Q: The target is an archaeal PadR family transcriptional regulator: MRGFLSFLILWLLNKKPMNGAELASEIEKRKGFRPNPGTIYPALKELTIKKVIIIKAGNGNRKIYTITPNGKEELEIAKAIFLKTFYDVISK

The starting antibody Fv, numbered sequentially along each chain (H: heavy, L: light, target residues unprefixed), is: VH: EVKLVESGGDLVKPGGSLKLSCAASGFTISEYRMSWVRQTPDKRLEWVATIRYRTGKTYYPDSVKGRFTISRDNAKNTLYLQIDSLKSEDTAIYFCARGDDGFDMDYWGQGTSVTVSS VL: DIVMTQSPATLSVTPGDRVSLSCRASQTVYYDLHWYQQKSHESPRLLIKFASDLESGIPSRFSGSGSGSDFTLSINSVEPEDVGVYYCQNADPSSWTFGGGTKLEIK

In silico complex, binder last:
């Protein structure tokens, strides 16, 4: 789950910068239920430590997460691995 | 201390070839994105090549693709730029630069001068 | 390709002035925008990364703002050593481009 959640977060942030609430809403649209803070924020912290996302100041005290150029490269690698891993499951 | 030293710039004729070198010290080049950026006589900066640290993939703008080749020798901690089919518009100071997660270039060499003249 | 447009081309100021340099991208780059300073006979020097993050060792009189396609480099009190050319850089992996530069000079 962590690996897929992190992939989905990177993929969403590649579309545009978002705060945690926006990310949770976009994840809910695709998974059918909203991830709780105990799941999403540790994933965001790990992605920040790996330098694939950065944090900018948003409106008020909200953090805006944005994918870095390094994160865009990591996303390309992850897409290829993800497709290969699930190809047998979802084809035919 | 991080240091980048370019060499190999010269006066060459159109159609010629040249190989530039960038000796790196204070860090391991295979752990960073390494780029070549040139500055033309009008002071404009133009990115011309990048090699990625993880994949070793190379990238070029269309203006130089097929004529420029970036490479590295990890044992010598040295970056190279092979420039073929030189044109007058290739006249510039060529900088070697170290890149980070934002493709920001936090360390630059002093540059080496390439002049293409008939 | 993403075109980076800097204005003004030249800015002549008196020490102590507050100045602002503009950089505009032809399409959204969000926060993938860096600023460099190049003094005469020197290599470019990274000042600001990701639009607003001041690089270590850069004086606090420098600041960056903006996101998306409109960016500003500010110097709140220009010093004589700030003379040089300032470049913005788009770092989108699909189109790496620099602006044409703004020359800062002292009257």
């Amino acid at each position: 789950m962590r690996g897929f959640l992190s992939f989905l977060i990177l993929w969403l942030l590649n579309k545009k910068p978002m705060n945690g609430a926006e990310l949770a809403s976009e994840i809910e649209k695709r998974k059918g239920f909203r991830p709780n803070p105990g799941t999403i924020y540790p994933a965001l912290k790990e992605l920040t430590i790996k330098k694939v996302i950065i944090i900018k100041a948003g409106n008020g005290n909200r953090k805006i997460y944005t994918i870095t150029p390094n994160g865009k490269e990591e996303l390309e690698i992850a897409k290829a691995i993800f497709l290969k891993t699930f190809y047998d499951v979802i084809s035919k | 201390e991080v240091k980048l030293v370019e060499s190999g710039g010269d006066l060459v004729k159109p159609g010629g070839s040249l190989k530039l070198s960038c000796a790196a010290s204070g860090f391991t080049i295979s752990e960073y994105r390494m780029s070549w950026v040139r500055q033309t006589p009008d002071k404009r900066l133009e990115w011309v090549a990048t090699i990625r640290y993880r994949t070793g993939k190379t990238y070029y703008p269309d203006s130089v693709k097929g004529r420029f080749t970036i490479s590295r020798d990890n044992a010598k901690n040295t970056l190279y730029l092979q420039i073929d089919s030189l044109k007058s518009e290739d006249t510039a100071i060529y900088f070697c630069a170290r890149g980070d997660d934002g493709f920001d270039m936090d360390y630059w060499g002093q540059g080496t001068s390439v002049t293409v003249s008939s | 390709d993403i075109v980076m447009t800097q204005s003004p081309a030249t800015l002549s100021v008196t020490p102590g002035d507050r100045v602002s340099l503009s950089c505009r991208a032809s399409q959204t780059v969000y926060y993938d925008l860096h600023w460099y300073q190049q003094k005469s006979h020197e290599s470019p020097r990274l000042l600001i990364k990701f639009a607003s993050d001041l690089e270590s060792g850069i004086p606090s009189r420098f600041s960056g703002s903006g996101s998306g396609s409109d960016f500003t480099l500010s110097i709140n009190s220009v010093e004589p050593e700030d003379v040089g050319v300032y470049y913005c850089q788009n770092a989108d992996p699909s189109s790496w481009t620099f602006g044409g530069g703004t020359k800062l000079e002292i009257k």

A: All structures and outcomes here are computed, with each effect judged by comparing predicted interfaces rather than by measurement.

Q: Is binding lost with L:A91P?

A: No, it is predicted to improve, and this variant becomes the working design. Alanine and proline both only graze P69, so the contacts don't explain the gain. Proline may stiffen CDR-L3 in a useful shape.

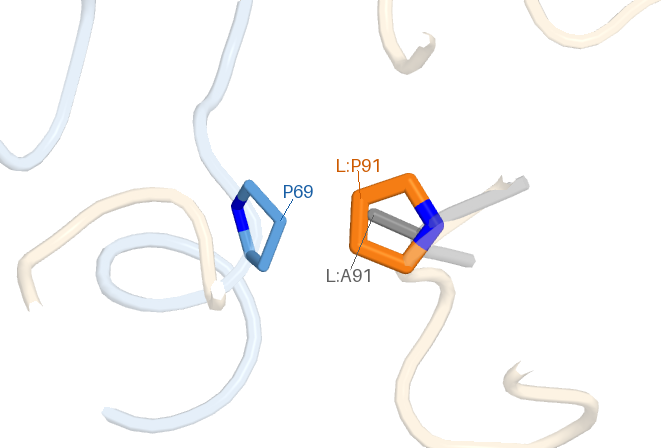
L:A91P beside P69, with the old side chain gray, the new one orange and target residues blue. The close-ups each come from a single predicted structure, whose polar contacts are dashed; the discussion ignores those that don't recur across predictions.

Q: After L:Y31L, how well does the antibody bind?

A: Much less well, the prediction says, with no reliable placement on the target. The CDR-L1 tyrosine lies against P17, K56 and T66, a surface that leucine is probably too small to cover.

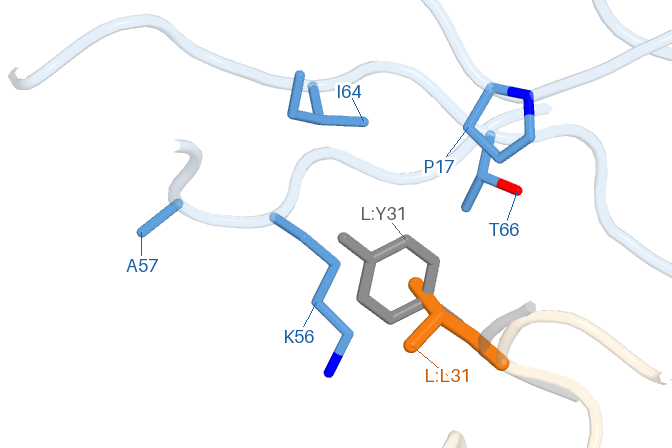
L:Y31L near P17, K56 and T66.

Q: Hypothetically, would H:R52F make binding worse or better?

A: Far worse in the model, which no longer settles on a complex. This CDR-H2 arginine forms salt bridges with E73 and E74. Phenylalanine presumably leaves those acids facing a nonpolar ring.

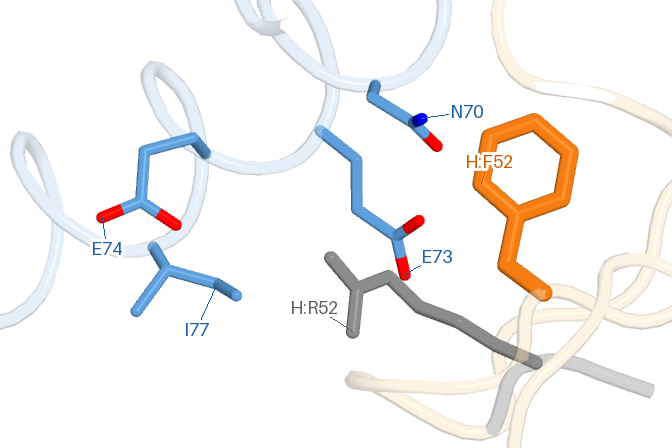
H:R52F near N70, E73 and E74.

Q: Evaluate L:S52Y: better binder, worse or equivalent?

A: A worse binder, as predicted. The CDR-L2 serine hydrogen-bonds to K56, whereas tyrosine only brushes it, perhaps because its hydroxyl sits too far out. The hydrogen bond from H:R33 to N70 also disappears.

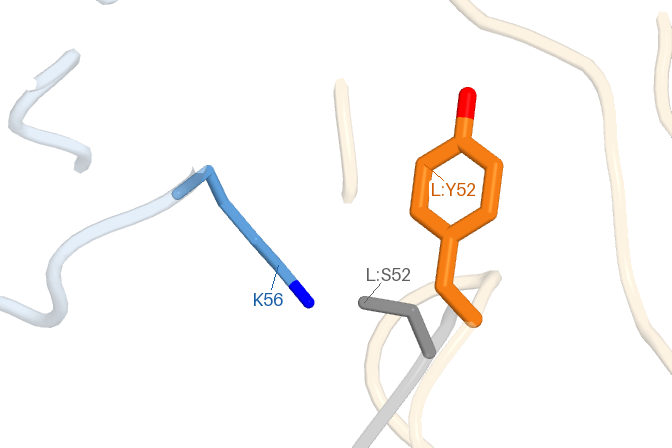
L:S52Y beside K56.

Q: Should L:S52R go into an affinity-maturation round?

A: No, it is predicted to undermine binding severely, leaving the docking uncertain. Replacing the hydrogen-bond partner of K56 with a positive charge likely repels that lysine.

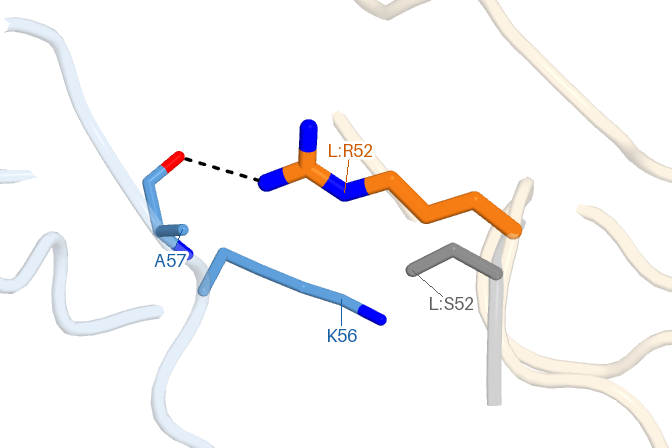
L:S52R near K56 and A57.

Q: Is binding lost with H:G102D?

A: Yes, predicted binding declines. Either residue makes only glancing contact with P69, but three links vanish elsewhere: H:R33 to N70, H:R52 to E74 and H:Y59 to E73. Losing glycine's flexibility in CDR-H3 may shift the heavy chain's fit.

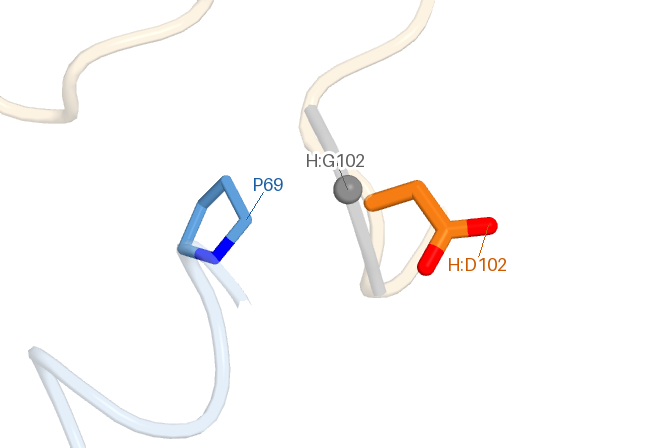
H:G102D beside P69.

Q: How well does it bind after H:D101T?

A: About as well as before, by prediction, so the working design stands. Threonine keeps the contact with K51 and the backbone hydrogen bond to N70. It also rests against N70, while H:R33 loses its bond there. The aspartate's charge seems dispensable.

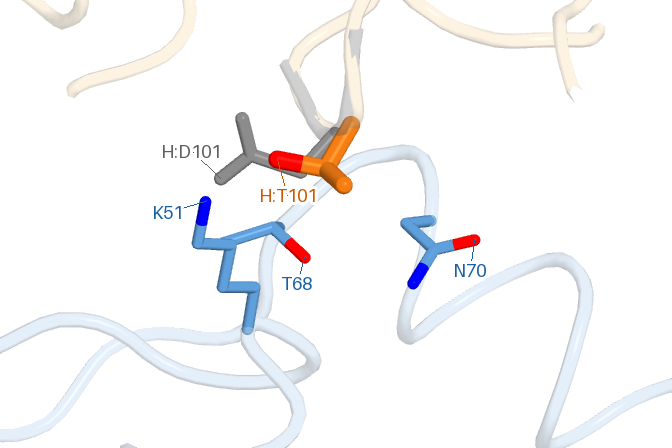
H:D101T near K51, T68 and N70.

Q: Would L:F50M make it worse or better?

A: Much worse, with no dependable complex predicted. This CDR-L2 phenylalanine nestles against I54, T68 and P69, and has a backbone hydrogen bond with K56. Methionine is also hydrophobic, but probably cannot replace the flat, rigid ring.

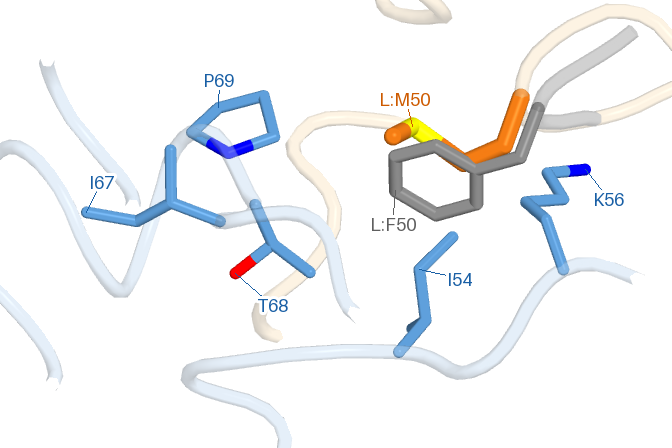
L:F50M near I54, K56, T68 and P69.

Q: How does H:F103I compare: better, worse or equivalent?

A: Worse, as modelled. The CDR-H3 phenylalanine spans P69 and E73, while isoleucine reaches only P69. That reduced coverage may be the cost.

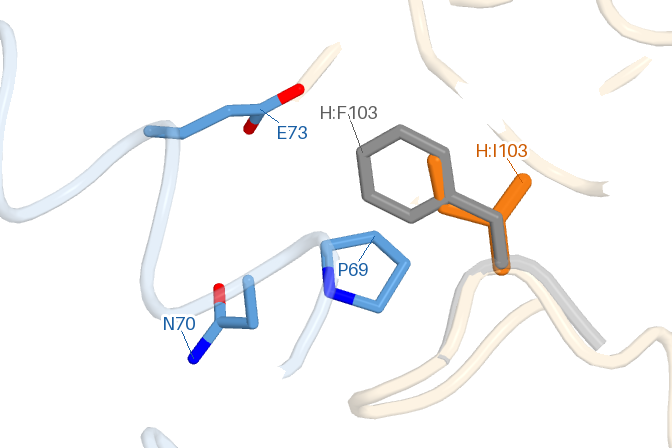
H:F103I near P69, N70 and E73.

Q: Should H:Y53H + H:D101N + H:F103K + L:D32Y go forward?

A: No, predicted binding falls sharply and no trustworthy arrangement emerges. The original residues supply hydrogen bonds to N70 (H:Y53 and H:D101), packing against P69 and E73 (H:F103), and a salt bridge to K72 (L:D32). The blame cannot be pinned on one edit.

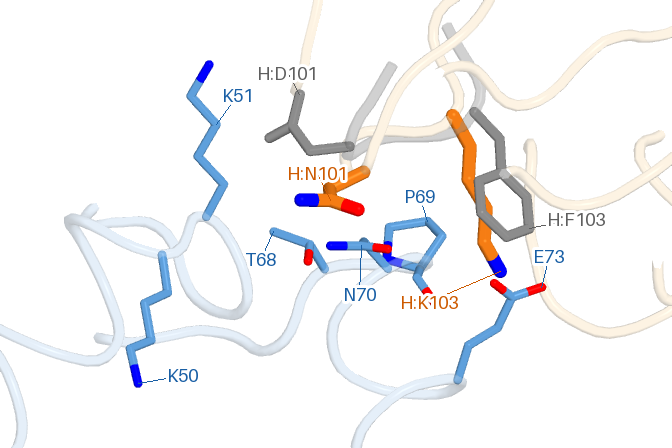
H:D101N + H:F103K near K51, P69, N70 and E73, overlaid on the earlier design's pose.

Q: Is binding lost with H:R52H + H:Y59R + H:F103N + L:S52D?

A: No, it is predicted to hold, and the working design stays. H:H52 gives up the salt bridges to E73 and E74, and H:N103 only skims P69. Meanwhile H:R59 and L:D52 turn hydrogen bonds into salt bridges, with E73 and K56 respectively. Gains may offset losses, with one arginine standing in for another.

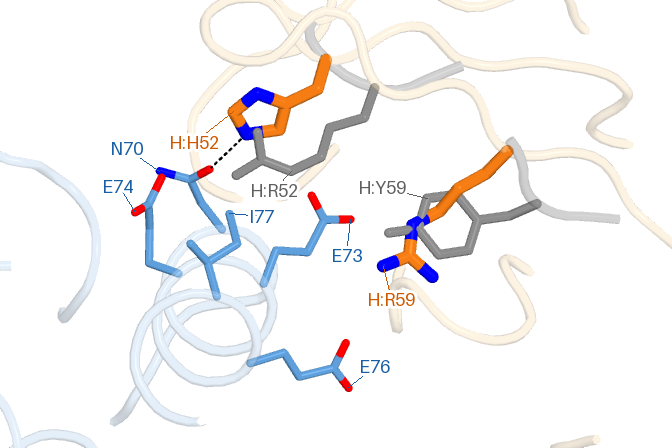
H:R52H + H:Y59R near N70, E73, E74 and E76.

Q: After L:F50I, how well does it bind?

A: Far less well, according to a prediction that cannot place the antibody with any certainty. Branched isoleucine, like methionine, apparently fails to replace the ring against I54, T68 and P69.

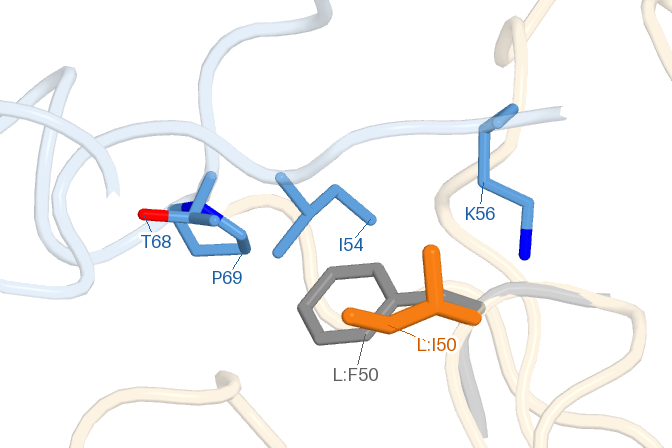
L:F50I near I54, K56, T68 and P69, overlaid on the earlier design's pose.

Q: Would H:Y53N + H:Y59H + L:Y31W + L:F50Y make binding worse or better?

A: Neither, in the model, so these edits are left behind. The heavy-chain edits drop hydrogen bonds to N70 and E73, though H:D101 gains another backbone bond to N70. L:W31 keeps the tyrosine's contacts and adds I64, while L:Y50 keeps the phenylalanine's. Both light-chain sites seem to accept other aromatic rings.

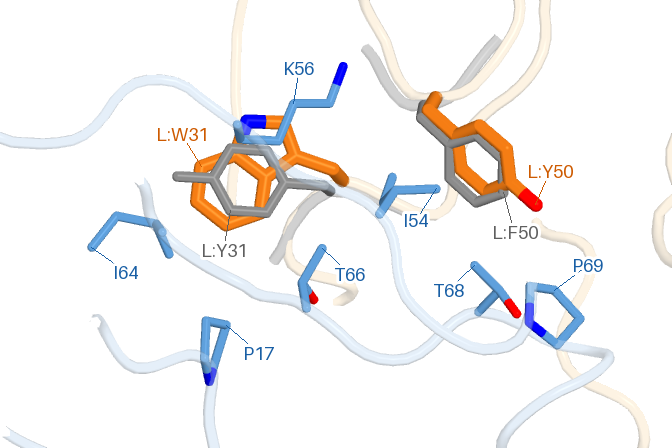
L:F50Y + L:Y31W near P17, I54, K56, I64 and T68.

Q: Evaluate H:R33K + H:D101V + H:F103Y + L:Y30I.

A: It is predicted to be a much worse binder, without a credible docked structure. Beforehand, H:R33 bonds to N70 and E73, H:D101 meets K51 and N70, H:F103 covers P69 and E73, and L:Y30 leans on K16 and P17. With all of them changed together, the cause is unresolved.

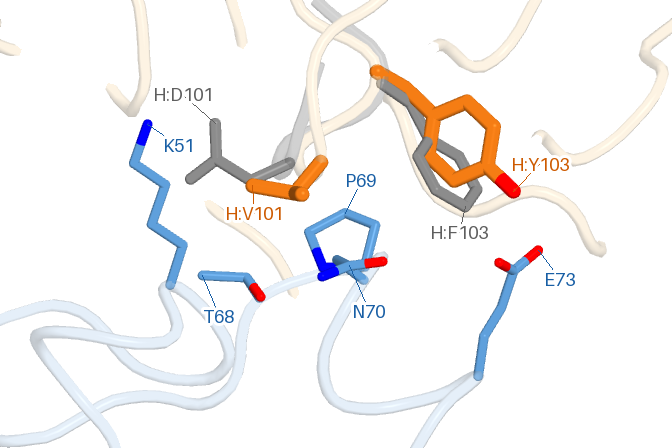
H:D101V + H:F103Y near K51, P69, N70 and E73, overlaid on the earlier design's pose.

Q: Should H:D101Y go into affinity maturation?

A: Yes, it boosts predicted binding and joins the working design. Tyrosine retains the K51 contact and the backbone bond to N70, and now presses against T68 and N70. H:F103 also reaches N70, although H:R33 loses its bond there. The ring probably fills space that aspartate and threonine leave open.

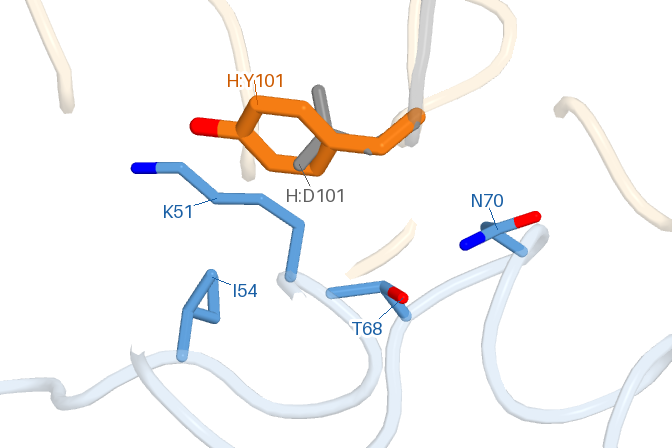
H:D101Y near K51, T68 and N70.

Q: Is binding lost with H:Y53R + H:G99L + H:F103Y + L:S52D?

A: No, the model shows a gain, and all four edits enter the working design. H:Y103 stays on P69 and trades packing against N70 and E73 for a hydrogen bond to E73. L:D52 forms a salt bridge with K56 in place of serine's hydrogen bond. H:R53 lightly touches N70, and position H:99 still makes no consistent contact.

Elsewhere, H:R33 regains N70, while H:R52 loses E74, H:Y59 loses E73 and L:D32 leaves P69. The new polar pairings plausibly help, but no edit is isolated.

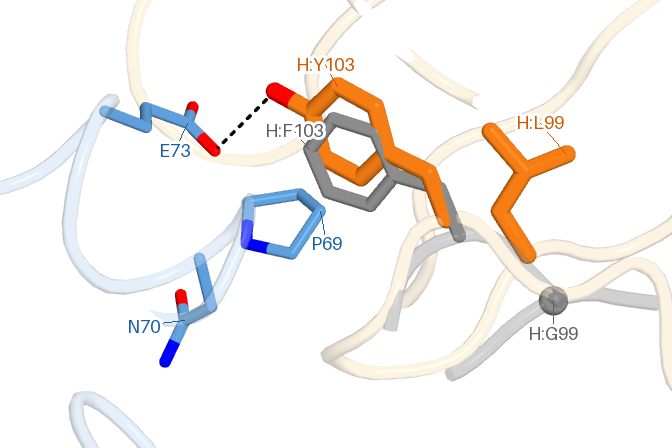
H:F103Y + H:G99L near P69, N70 and E73.

Q: How well does it bind after H:Y59H?

A: Predicted binding is about the same, so tyrosine stays. This CDR-H2 residue now only grazes E76, and histidine makes no lasting contact, so there seems little to lose.

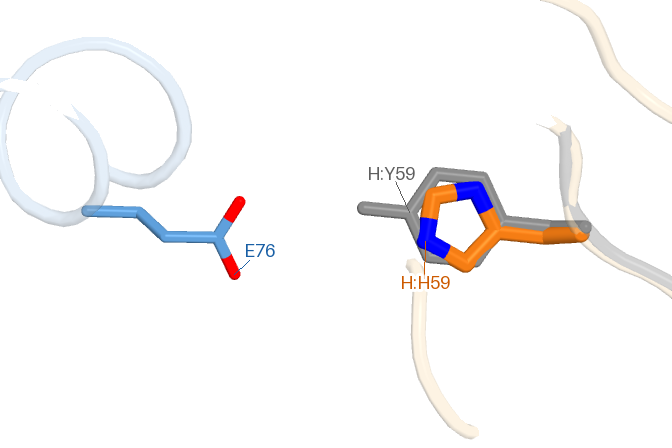
H:Y59H near E76.

Q: Would H:Y59F make it worse or better?

A: Neither, by prediction, and the working design is unchanged. The faint E76 contact goes, while L:Y30 gains a hydrogen bond to the backbone of K15. The hydroxyl at H:59 appears unnecessary here.

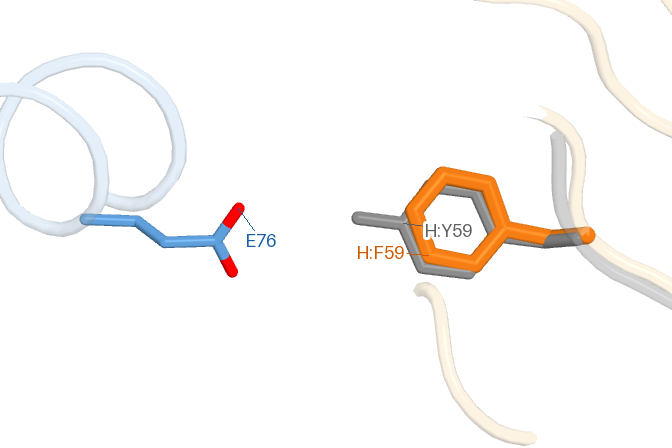
H:Y59F near E76.

Q: Which design is best overall?

A: The one carrying L:A91P + L:S52D + H:Y53R + H:G99L + H:D101Y + H:F103Y. It is predicted to bind far better than the start, with a confidently modelled interface: VH: EVKLVESGGDLVKPGGSLKLSCAASGFTISEYRMSWVRQTPDKRLEWVATIRRRTGKTYYPDSVKGRFTISRDNAKNTLYLQIDSLKSEDTAIYFCARLDYGYDMDYWGQGTSVTVSS VL: DIVMTQSPATLSVTPGDRVSLSCRASQTVYYDLHWYQQKSHESPRLLIKFADDLESGIPSRFSGSGSGSDFTLSINSVEPEDVGVYYCQNPDPSSWTFGGGTKLEIK

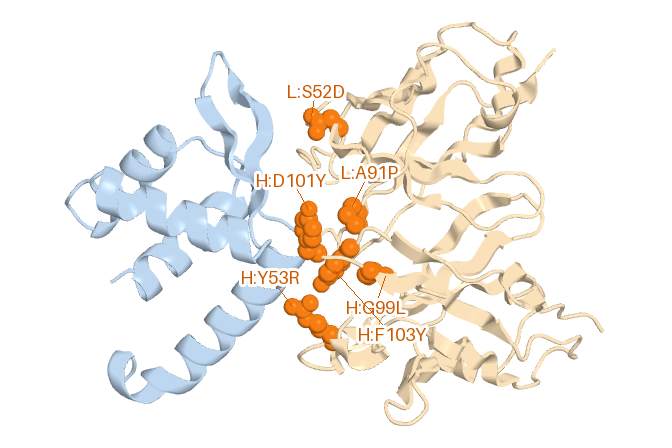
The final complex, with the target pale blue, the binder pale orange and side chains that differ from the start as orange spheres.

Q: What does this target want from a binder?

A: The predictions favor aromatic rings flanked by complementary charges. L:31 needs a ring over P17, K56 and T66, and L:50 needs one over I54, T68 and P69. In CDR-H3, they favor tyrosine at H:101 against K51, T68 and N70, and a ring at H:103 against P69 and E73. Proline is preferred to alanine at L:91.

The acidic helix face of E73, E74 and E76 suits positive side chains, supplied by H:R33, H:R52, H:R54 and H:K57. The lysines suit aspartates, with L:D52 and L:D53 meeting K56 and L:D32 meeting K72. Position H:59 looks tolerant.

The predictions argue against trading the rings at L:31, L:50 or H:103 for aliphatic side chains, and against tyrosine or arginine at L:52, aspartate at H:102 and phenylalanine at H:52.